Fitting a nanobody to a PAAR domain protein

How does a binder grip a patch of mostly nonpolar side chains and exposed backbone? It must shield the greasy surfaces from water without crowding them or stranding polar groups. Our target, a PAAR domain-containing protein from Enterobacteriaceae, poses this problem with a loop rich in hydrophobic residues and the strands beside it.

Target sequence: MAKGHYLVMGDRTTCGGRIIEGAEDHQLLGMPVAREGDKVSCGLTPFIYVIQGGILNDTLHGRKLAGTLESFSTCPCKARFISSLPLDTYE

Starting nanobody, 126 residues: EVQLLESGGGLVQAGDSLRLSCAASGRTDSLYAMGWFRQAPGKEREFVAAIDLDDGSTYYADSVKGRFTISRDNAKNTVYLQMNSLKPEDTAIYYCAAQGRRPGPSLKGGTGLGYWGQGTQVTVSS

Co-folded model of the target and the binder:
Amino acid sequence: MAKGHYLVMGDRTTCGGRIIEGAEDHQLLGMPVAREGDKVSCGLTPFIYVIQGGILNDTLHGRKLAGTLESFSTCPCKARFISSLPLDTYE
Amino acid sequence: EVQLLESGGGLVQAGDSLRLSCAASGRTDSLYAMGWFRQAPGKEREFVAAIDLDDGSTYYADSVKGRFTISRDNAKNTVYLQMNSLKPEDTAIYYCAAQGRRPGPSLKGGTGLGYWGQGTQVTVSS
């Protein structure tokens, strides 16, 4: 099974954007954890998009946590995320 | 609230030009970006072009660079898409999109974009 990494506000996309939203009451390494539906910028357009796709059965306040295996931006790039959390993994 | 009204679509032949317009009305002073997406039958909606309303920077999909130009009329809250050297693969419904400085709730809708027009059909015959 491939390992996935959790994501936090500030994590980059493969197209040069960043996650710009996260859960206010739950942090990993001092940064709000990202969830499905959180806002994300795009490196190739001026619009703000959202995270689509989340970790099955891993939720916070009714929304799935975002992860490198499942999540992508709804931007035109369909960008993936680059985690800043080397030790916060899931399978 | 913002309403977007597209116009200028139609049936043309390959090599022709068309100019699409999108007029924004309502609370337009909060908008920071406007642009165009298109959706061909059986395909996902794809980005075409956008303009940052604060600094005027323009953005284009690779498939339209050099052929399409986005511009704006500051006085009328209108953006234009000049489409030159049209090809049959440009056939699609073209949607205007706009986003304000306070995007809606992060969970609702799933798109992240604030406002969409109804769409205007562009058909390019060979």

Numbering runs sequentially along each chain, not by an antibody scheme. All structures and changes in binding here come from a model's assessment of each variant's interface, not from measurement.

At the start, binder Ala33 (CDR1) and Ala50 (CDR2) lie against target Pro46 and Phe47. Framework Phe37 and CDR3 Leu113 also meet target Phe47, while the binder's own Phe47 rests on target Thr45 and Pro76. Binder Tyr59 covers target Leu44, Thr45 and Pro46, and binder Gln99 touches target Phe47 and Ile48. Each step mutates the baseline, the best design so far. Mutated positions always belong to the binder, and the residues they touch to the target.

Step 1. Problem: Ala50 sits against Pro46 and target Phe47, and CDR3 Ser106 grazes Glu21. How does the p.Ala50Lys, p.Ser106Ala variant fare against the baseline? Solution: It is predicted to fare far worse, with no reliable pose, and is dropped. A long, charged lysine probably cannot fit where a methyl group meets two rings, though the serine mutation may contribute.

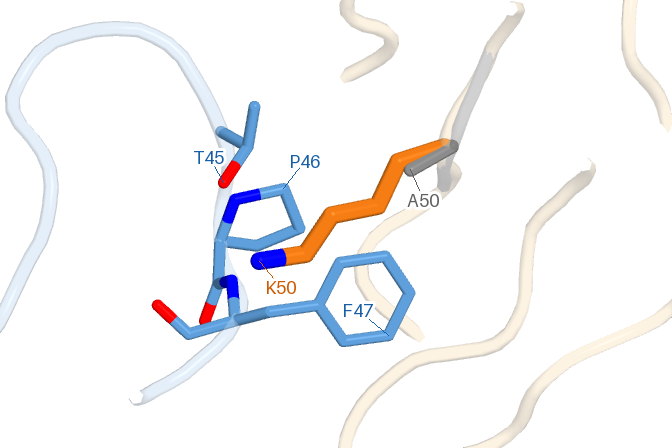
p.Ala50Lys overlaid on the baseline pose near Thr45, Pro46 and Phe47, with the old side chain gray, the new one orange and target residues blue. Dashes in these pictures mark polar contacts in a single prediction; the text follows the consensus of the predictions, so the two can differ.

Step 2. Problem: In CDR3, Arg101 and Lys108 have no lasting contacts, and Gly112 brushes Ile48. How would p.Arg101Lys, p.Lys108Glu and p.Gly112Leu change the interaction? Solution: They are expected to strengthen it, and all three enter the baseline. Leu112 now rests on Tyr49, while the other two remain unengaged. Added nonpolar burial is a plausible cause, although no mutation is tested alone.

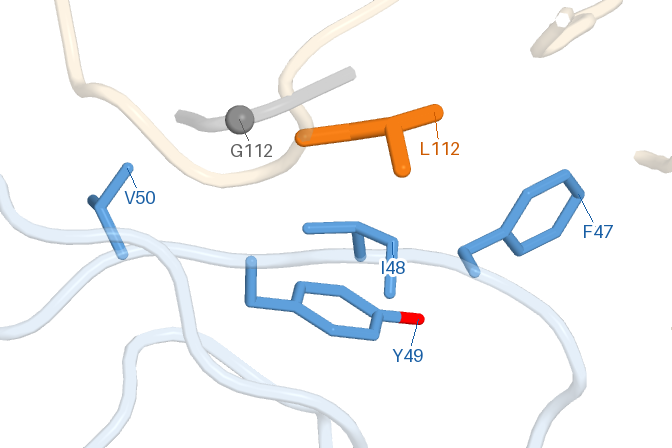
p.Gly112Leu beside target Phe47, Ile48, Tyr49 and Val50.

Step 3. Problem: CDR1 Tyr32 grazes Pro46 and Ile48, CDR3 Gly110 grazes Val50, and Leu113 now only skims Lys39, Ile48 and Tyr49. Suppose we introduce p.Tyr32Arg, p.Gly110Ile and p.Leu113Tyr. What happens to binding? Solution: It would probably weaken sharply, so the baseline stands. The model cannot place this variant with confidence. Extra bulk in CDR3 or a charge near the nonpolar loop could be responsible.

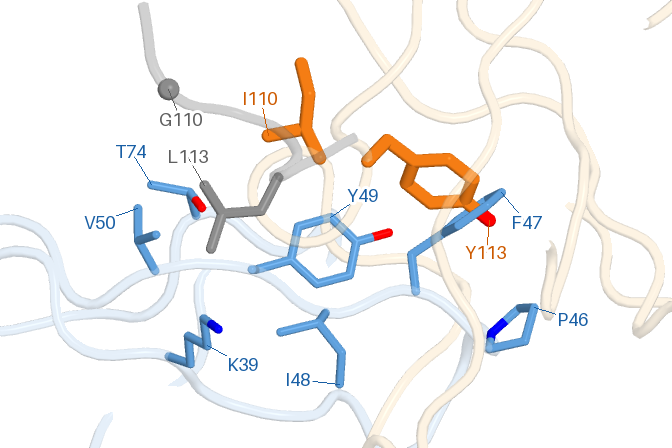
p.Leu113Tyr and p.Gly110Ile overlaid on the baseline pose near target Lys39, Ile48, Tyr49 and Val50.

Step 4. Problem: Ala33 meets Pro46 and target Phe47, CDR2 Tyr59 covers Leu44 through Pro46, and Leu113 makes only light contacts. How does a variant with p.Ala33Phe, p.Tyr59Trp and p.Leu113Tyr fare? Solution: Far worse, by prediction, and we discard it. No dependable pose emerges. All three side chains grow, and a ring replacing the closely packed Ala33 seems especially likely to collide with the loop.

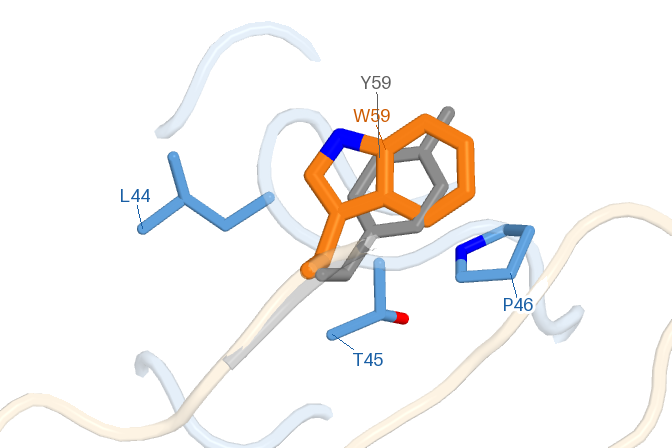
p.Tyr59Trp overlaid on the baseline pose beside target Leu44, Thr45 and Pro46.

Step 5. Problem: CDR3 Arg102 has no regular partner, and Leu113 skims Lys39, Ile48 and Tyr49. What would p.Arg102Leu and p.Leu113Ile do to the interaction? Solution: They likely would not change it, and neither is kept. Ile113 settles against Val50, while Leu102 finds no partner. Exchanging leucine for its isomer may simply trade one modest contact for another.

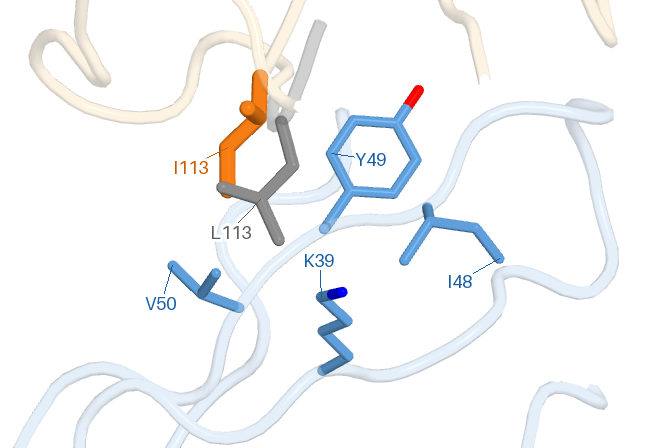
p.Leu113Ile among target Lys39, Ile48, Tyr49 and Val50.

Step 6. Problem: Ala50 adjoins Pro46 and target Phe47, and Gly110 is just within reach of Val50. Suppose we make p.Ala50Val and p.Gly110Ala. What becomes of binding? Solution: It is expected to fall steeply, and the pair is rejected. Even these small additions leave no trustworthy pose. Together with step 1, this suggests little spare room at position 50, although losing glycine's flexibility could also matter.

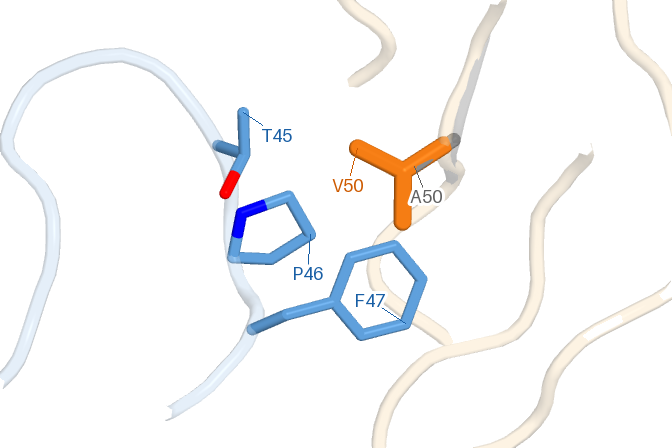
p.Ala50Val overlaid on the baseline pose against target Thr45, Pro46 and Phe47.

Step 7. Problem: CDR1 Gly35 lightly touches target Phe47, and Tyr59 lies across Leu44, Thr45 and Pro46. How does p.Gly35Asn with p.Tyr59Arg compare with the baseline? Solution: It fares far worse in the model, which finds no convincing pose, so we keep the baseline. Both mutations put strongly polar groups by a largely nonpolar surface, where they would probably shed water with little compensation.

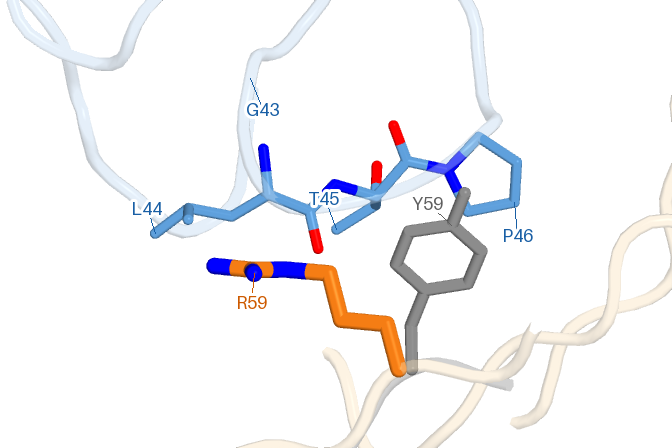
p.Tyr59Arg overlaid on the baseline pose near target Gly43, Leu44, Thr45 and Pro46.

Step 8. Problem: Tyr32 brushes Pro46 and Ile48, and Leu113 brushes Lys39, Ile48 and Tyr49. How would p.Tyr32Ser and p.Leu113Ile alter the interaction? Solution: They are predicted to strengthen it, and both are carried forward. Ser32 makes no lasting contact, while Ile113 meets target Phe47. Binder Pro103 gains contact with Ile48 and a backbone hydrogen bond to Lys39, which Leu112 now also touches. Since Ile113 brought no gain in step 5, removing the tyrosine may help CDR3 settle, but the mutations could act jointly.

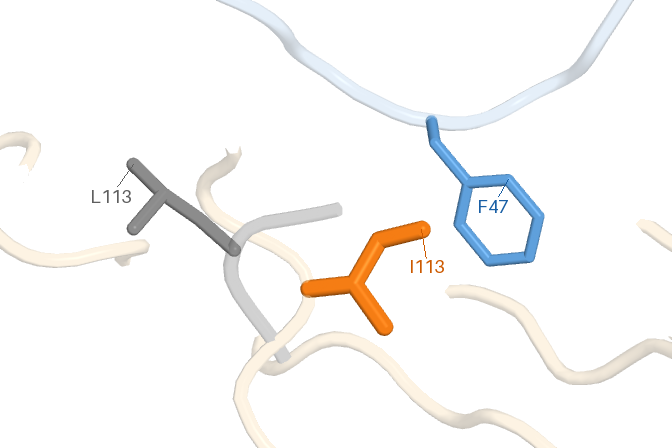
p.Leu113Ile beside target Phe47, with the earlier binder overlaid on the new pose.

Step 9. Problem: CDR2 Asp52 grazes Pro46, Tyr59 spans Leu44 through Pro46, and CDR3 Ala97 grazes target Phe47. Suppose we add p.Asp52Ile, p.Tyr59Leu and p.Ala97Val. What happens to binding? Solution: It would probably weaken greatly, and the baseline holds. Ile52 presses on Pro46 and Val97 on target Phe47, but Leu59 retains only Pro46. A baseline hydrogen bond from the binder's Gly110 backbone to Thr74 also disappears. The new packing apparently cannot repay these losses.

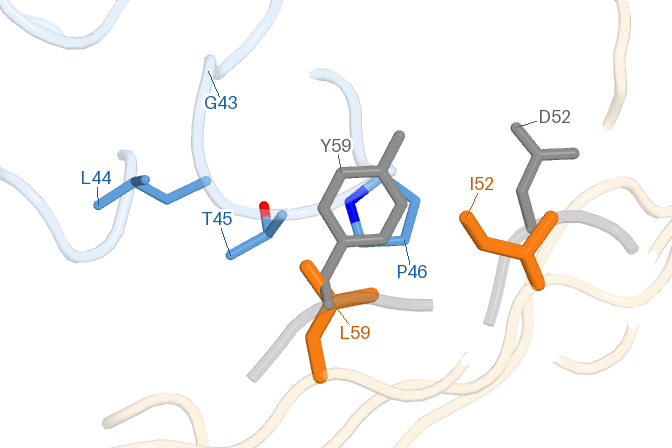
p.Tyr59Leu and p.Asp52Ile along target Gly43, Leu44, Thr45 and Pro46.

Step 10. Problem: Gly35 and Ala97 each just reach target Phe47. How does the p.Gly35Leu, p.Ala97Trp variant fare? Solution: The prediction is far worse, without a credible pose, and we set it aside. These small residues probably leave the space that the target's ring occupies, and large replacements would fill it.

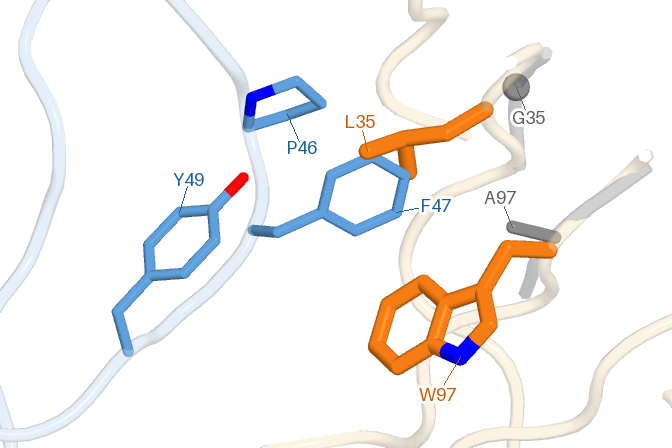
p.Gly35Leu and p.Ala97Trp overlaid on the baseline pose near target Pro46, Phe47 and Tyr49.

Step 11. Problem: Neither CDR2 Asp54 nor CDR3 Gly100 consistently touches the target. How would p.Asp54Ser and p.Gly100Asp affect the interaction? Solution: They would strengthen it, the model predicts, and both join the baseline. Neither new residue engages the target, so contacts do not explain the gain. An effect on loop shape is one possibility.

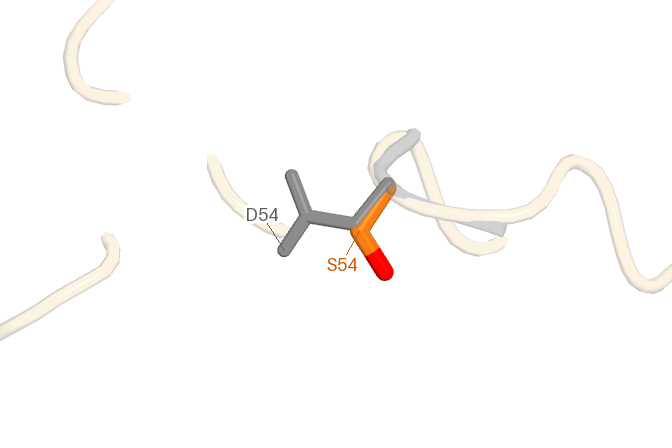
p.Asp54Ser, with no target residue close enough to draw.

Step 12. Problem: In CDR3, Leu107 brushes Gly37 and Thr111 brushes Tyr49. Suppose p.Leu107Asn and p.Thr111Ser are introduced. What happens to binding? Solution: Probably little change at all, so the baseline stays. Asn107 loses touch with the target, while Ser111 sits closer against Tyr49. These positions seem tolerant, though opposing effects could cancel.

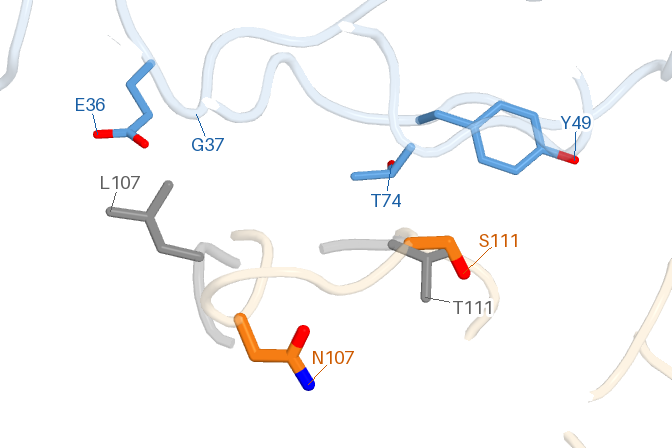
p.Thr111Ser and p.Leu107Asn near target Glu36, Gly37, Tyr49 and Thr74.

Step 13. Problem: CDR1 Met34 and CDR3 Ala97 skim target Phe47, and the Gly110 backbone hydrogen-bonds to Thr74. How do p.Met34Ile, p.Ala97Ile and p.Gly110Tyr fare together? Solution: They are predicted to fare worse and are not kept. Ile34 still only skims target Phe47, and Ile97 packs against it. Tyr110 meets Gln52 in place of the Thr74 bond. Binder Leu112 moves from Lys39 and Val50 to Tyr49, and Ile113 from target Phe47 to Val50. The added bulk seems to displace CDR3.

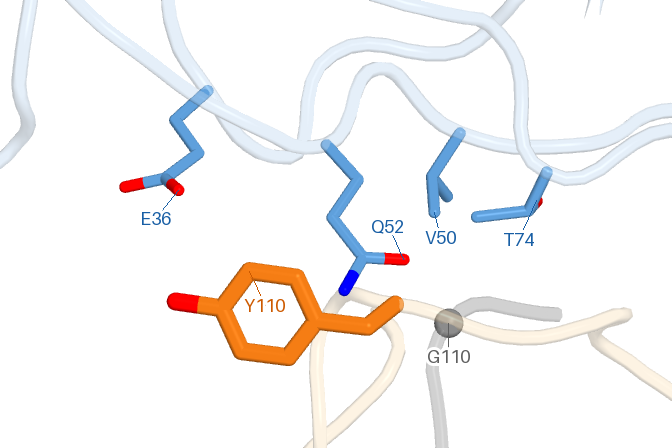
p.Gly110Tyr near target Glu36, Val50, Gln52 and Thr74.

Step 14. Problem: Tyr59 covers Leu44 through Pro46, and CDR3 Pro103 now only grazes Lys39 and Ile48. How would p.Tyr59Met and p.Pro103Gly change the interaction? Solution: We expect them to weaken it severely, and both are dropped. The model offers no firm pose. Each replaces a rigid ring with something flexible, which may cost both packing and loop order.

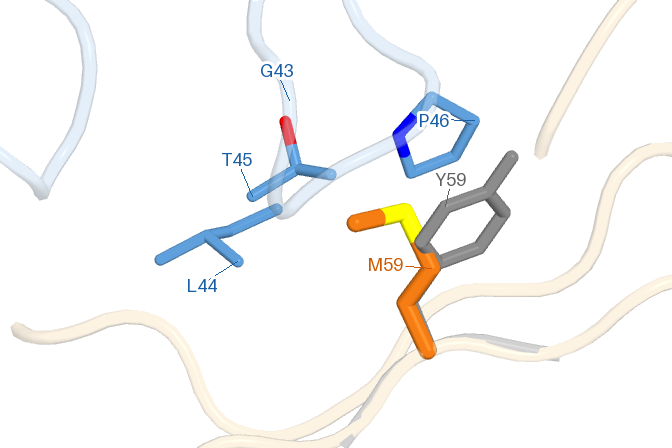
p.Tyr59Met overlaid on the baseline pose beside target Gly43, Leu44, Thr45 and Pro46.

Step 15. Problem: Gln99 lies against target Phe47 and Ile48 and hydrogen-bonds to the Ile48 backbone, while Leu112 rests on Lys39 and Val50. Suppose we make p.Gln99Met and p.Leu112Glu. What follows for binding? Solution: It would likely drop sharply, leaving the baseline in place. No pose is well supported. Methionine lacks the amide for that hydrogen bond, and glutamate, despite the nearby lysine, probably suits Val50 poorly.

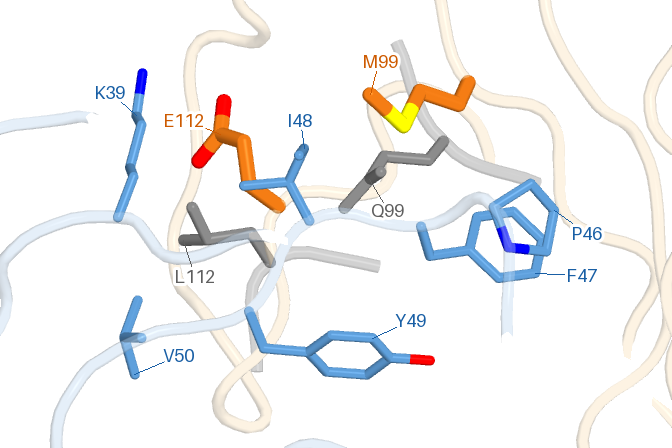
p.Leu112Glu and p.Gln99Met near target Lys39, Phe47, Ile48 and Val50.

Step 16. Problem: Tyr59 rests on Leu44, Thr45 and Pro46, and Thr111 grazes Tyr49. How does p.Tyr59Phe with p.Thr111Asp fare against the baseline? Solution: About equally in the prediction, so neither is adopted. Phe59 preserves the tyrosine's contacts, and Asp111 only brushes Tyr49 and Thr74. The six-membered ring thus appears to matter more than its hydroxyl.

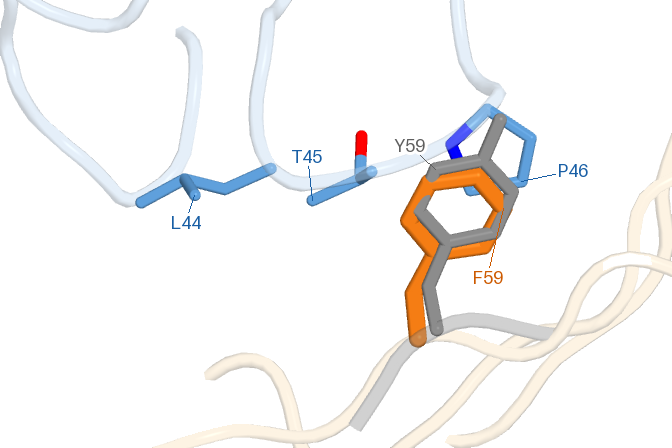
p.Tyr59Phe against target Leu44, Thr45 and Pro46.

Step 17. Problem: CDR2 Ile51 skims Pro46, Gln99 meets target Phe47 and bonds to the Ile48 backbone, and Pro103 skims Lys39 and Ile48. What would p.Ile51Met, p.Gln99Ile and p.Pro103Asp do to the interaction? Solution: They are expected to weaken it, and we discard them. The nanobody docks differently, with Ile99 on Leu29, Leu87 and Asp88, and Met51 and Asp103 unengaged. As in step 15, losing the glutamine amide may remove an anchor.

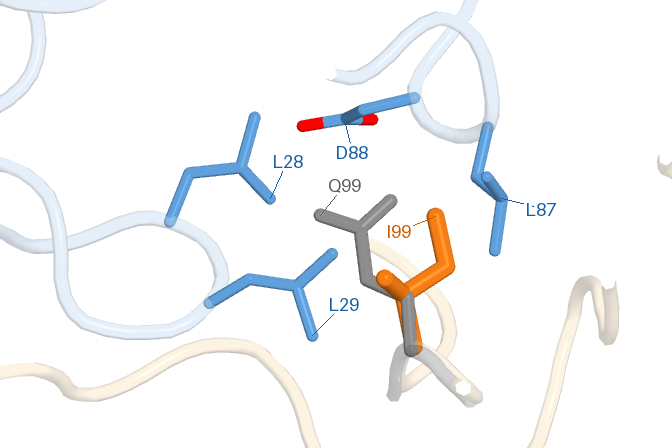
p.Gln99Ile near target Leu28, Leu29, Leu87 and Asp88, with the earlier binder overlaid on the new pose.

Step 18. Problem: Gly110 bonds through its backbone to Thr74, and Leu112 lies on Lys39 and Val50. Suppose we introduce p.Gly110Asn and p.Leu112Tyr. What happens to binding? Solution: It would probably weaken, so the baseline remains. Asn110 merely brushes Val50 and Tyr112 merely brushes Ile48, though binder Pro103 moves closer to Lys39. The likely cost is the lost hydrogen bond together with the lost aliphatic packing.

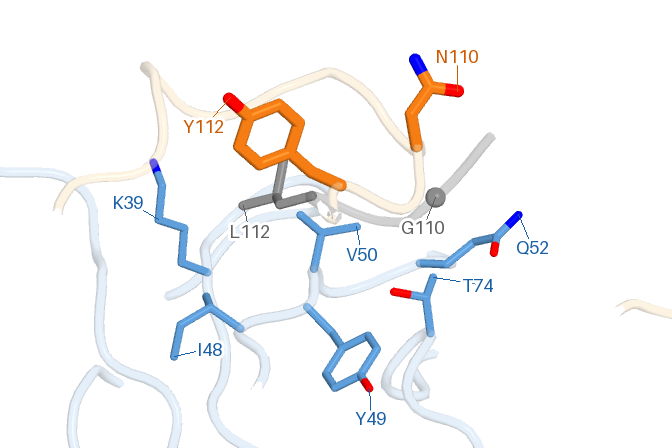
p.Leu112Tyr and p.Gly110Asn near target Lys39, Ile48, Val50 and Thr74.

Step 19. Problem: Asp52 grazes Pro46, and Tyr59 covers Leu44 through Pro46. How does the p.Asp52Phe, p.Tyr59Val variant fare? Solution: It is predicted to fare worse and is not kept. Phe52 settles on Pro46, but Val59 hardly reaches the loop. Binder Phe47 gains target Phe47, Pro103 gains Lys39, and the Thr111 backbone bonds to Thr74. Meanwhile, binder Ala33 loses target Phe47, and Leu112 loses Lys39 and Val50. A ring at 52 apparently cannot replace the one at 59.

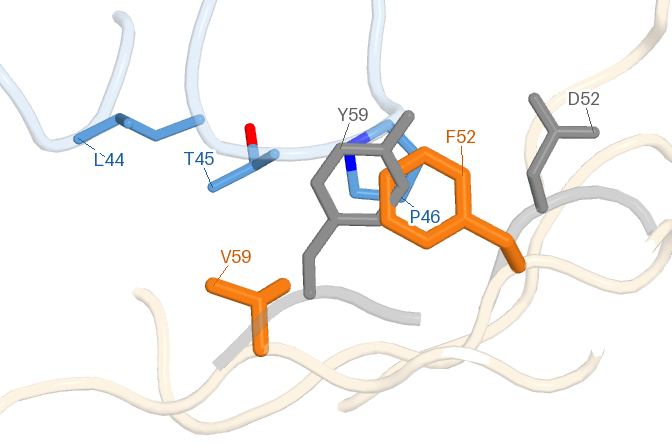
p.Tyr59Val and p.Asp52Phe beside target Leu44, Thr45 and Pro46.

The best design is therefore the baseline from step 11, carrying p.Tyr32Ser, p.Asp54Ser, p.Gly100Asp, p.Arg101Lys, p.Lys108Glu, p.Gly112Leu and p.Leu113Ile. It is predicted to bind far better than the starting nanobody, with moderate confidence in the modelled interface.

Final sequence: EVQLLESGGGLVQAGDSLRLSCAASGRTDSLSAMGWFRQAPGKEREFVAAIDLSDGSTYYADSVKGRFTISRDNAKNTVYLQMNSLKPEDTAIYYCAAQDKRPGPSLEGGTLIGYWGQGTQVTVSS

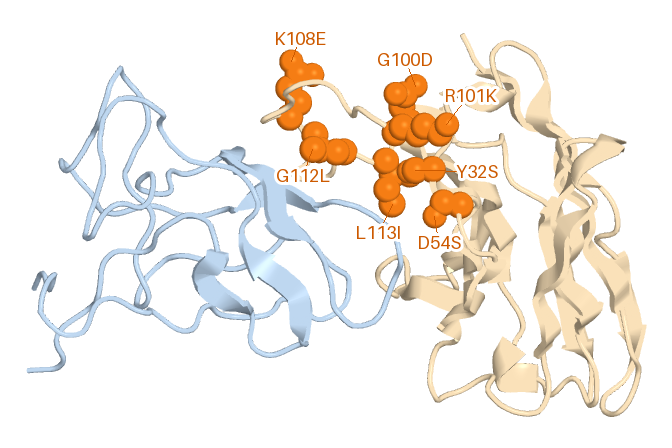
The final complex, with the target pale blue, the binder pale orange and side chains that differ from the start as orange spheres.

What, then, does this target want? Since mutations always came in groups, each preference is an inference. The predictions favor a close-fitting, nonpolar cradle for target Pro46 and Phe47, with small binder residues at 33, 35, 50 and 97 and the framework phenylalanines at 37 and 47. They favor tyrosine or phenylalanine at binder position 59, spread across target Leu44 through Pro46.

In CDR3, the predictions favor Gln99 for its hydrogen bond to the target Ile48 backbone, and Gly110 for its backbone bond to target Thr74. Medium aliphatic side chains complete the interface, with binder Leu112 on target Lys39 and Val50 and binder Ile113 on target Phe47. They disfavor bulk or charge in the cradle, any side chain tried at 110, tyrosine at 112 or 113, and giving up the Gln99 amide or the six-membered ring at 59.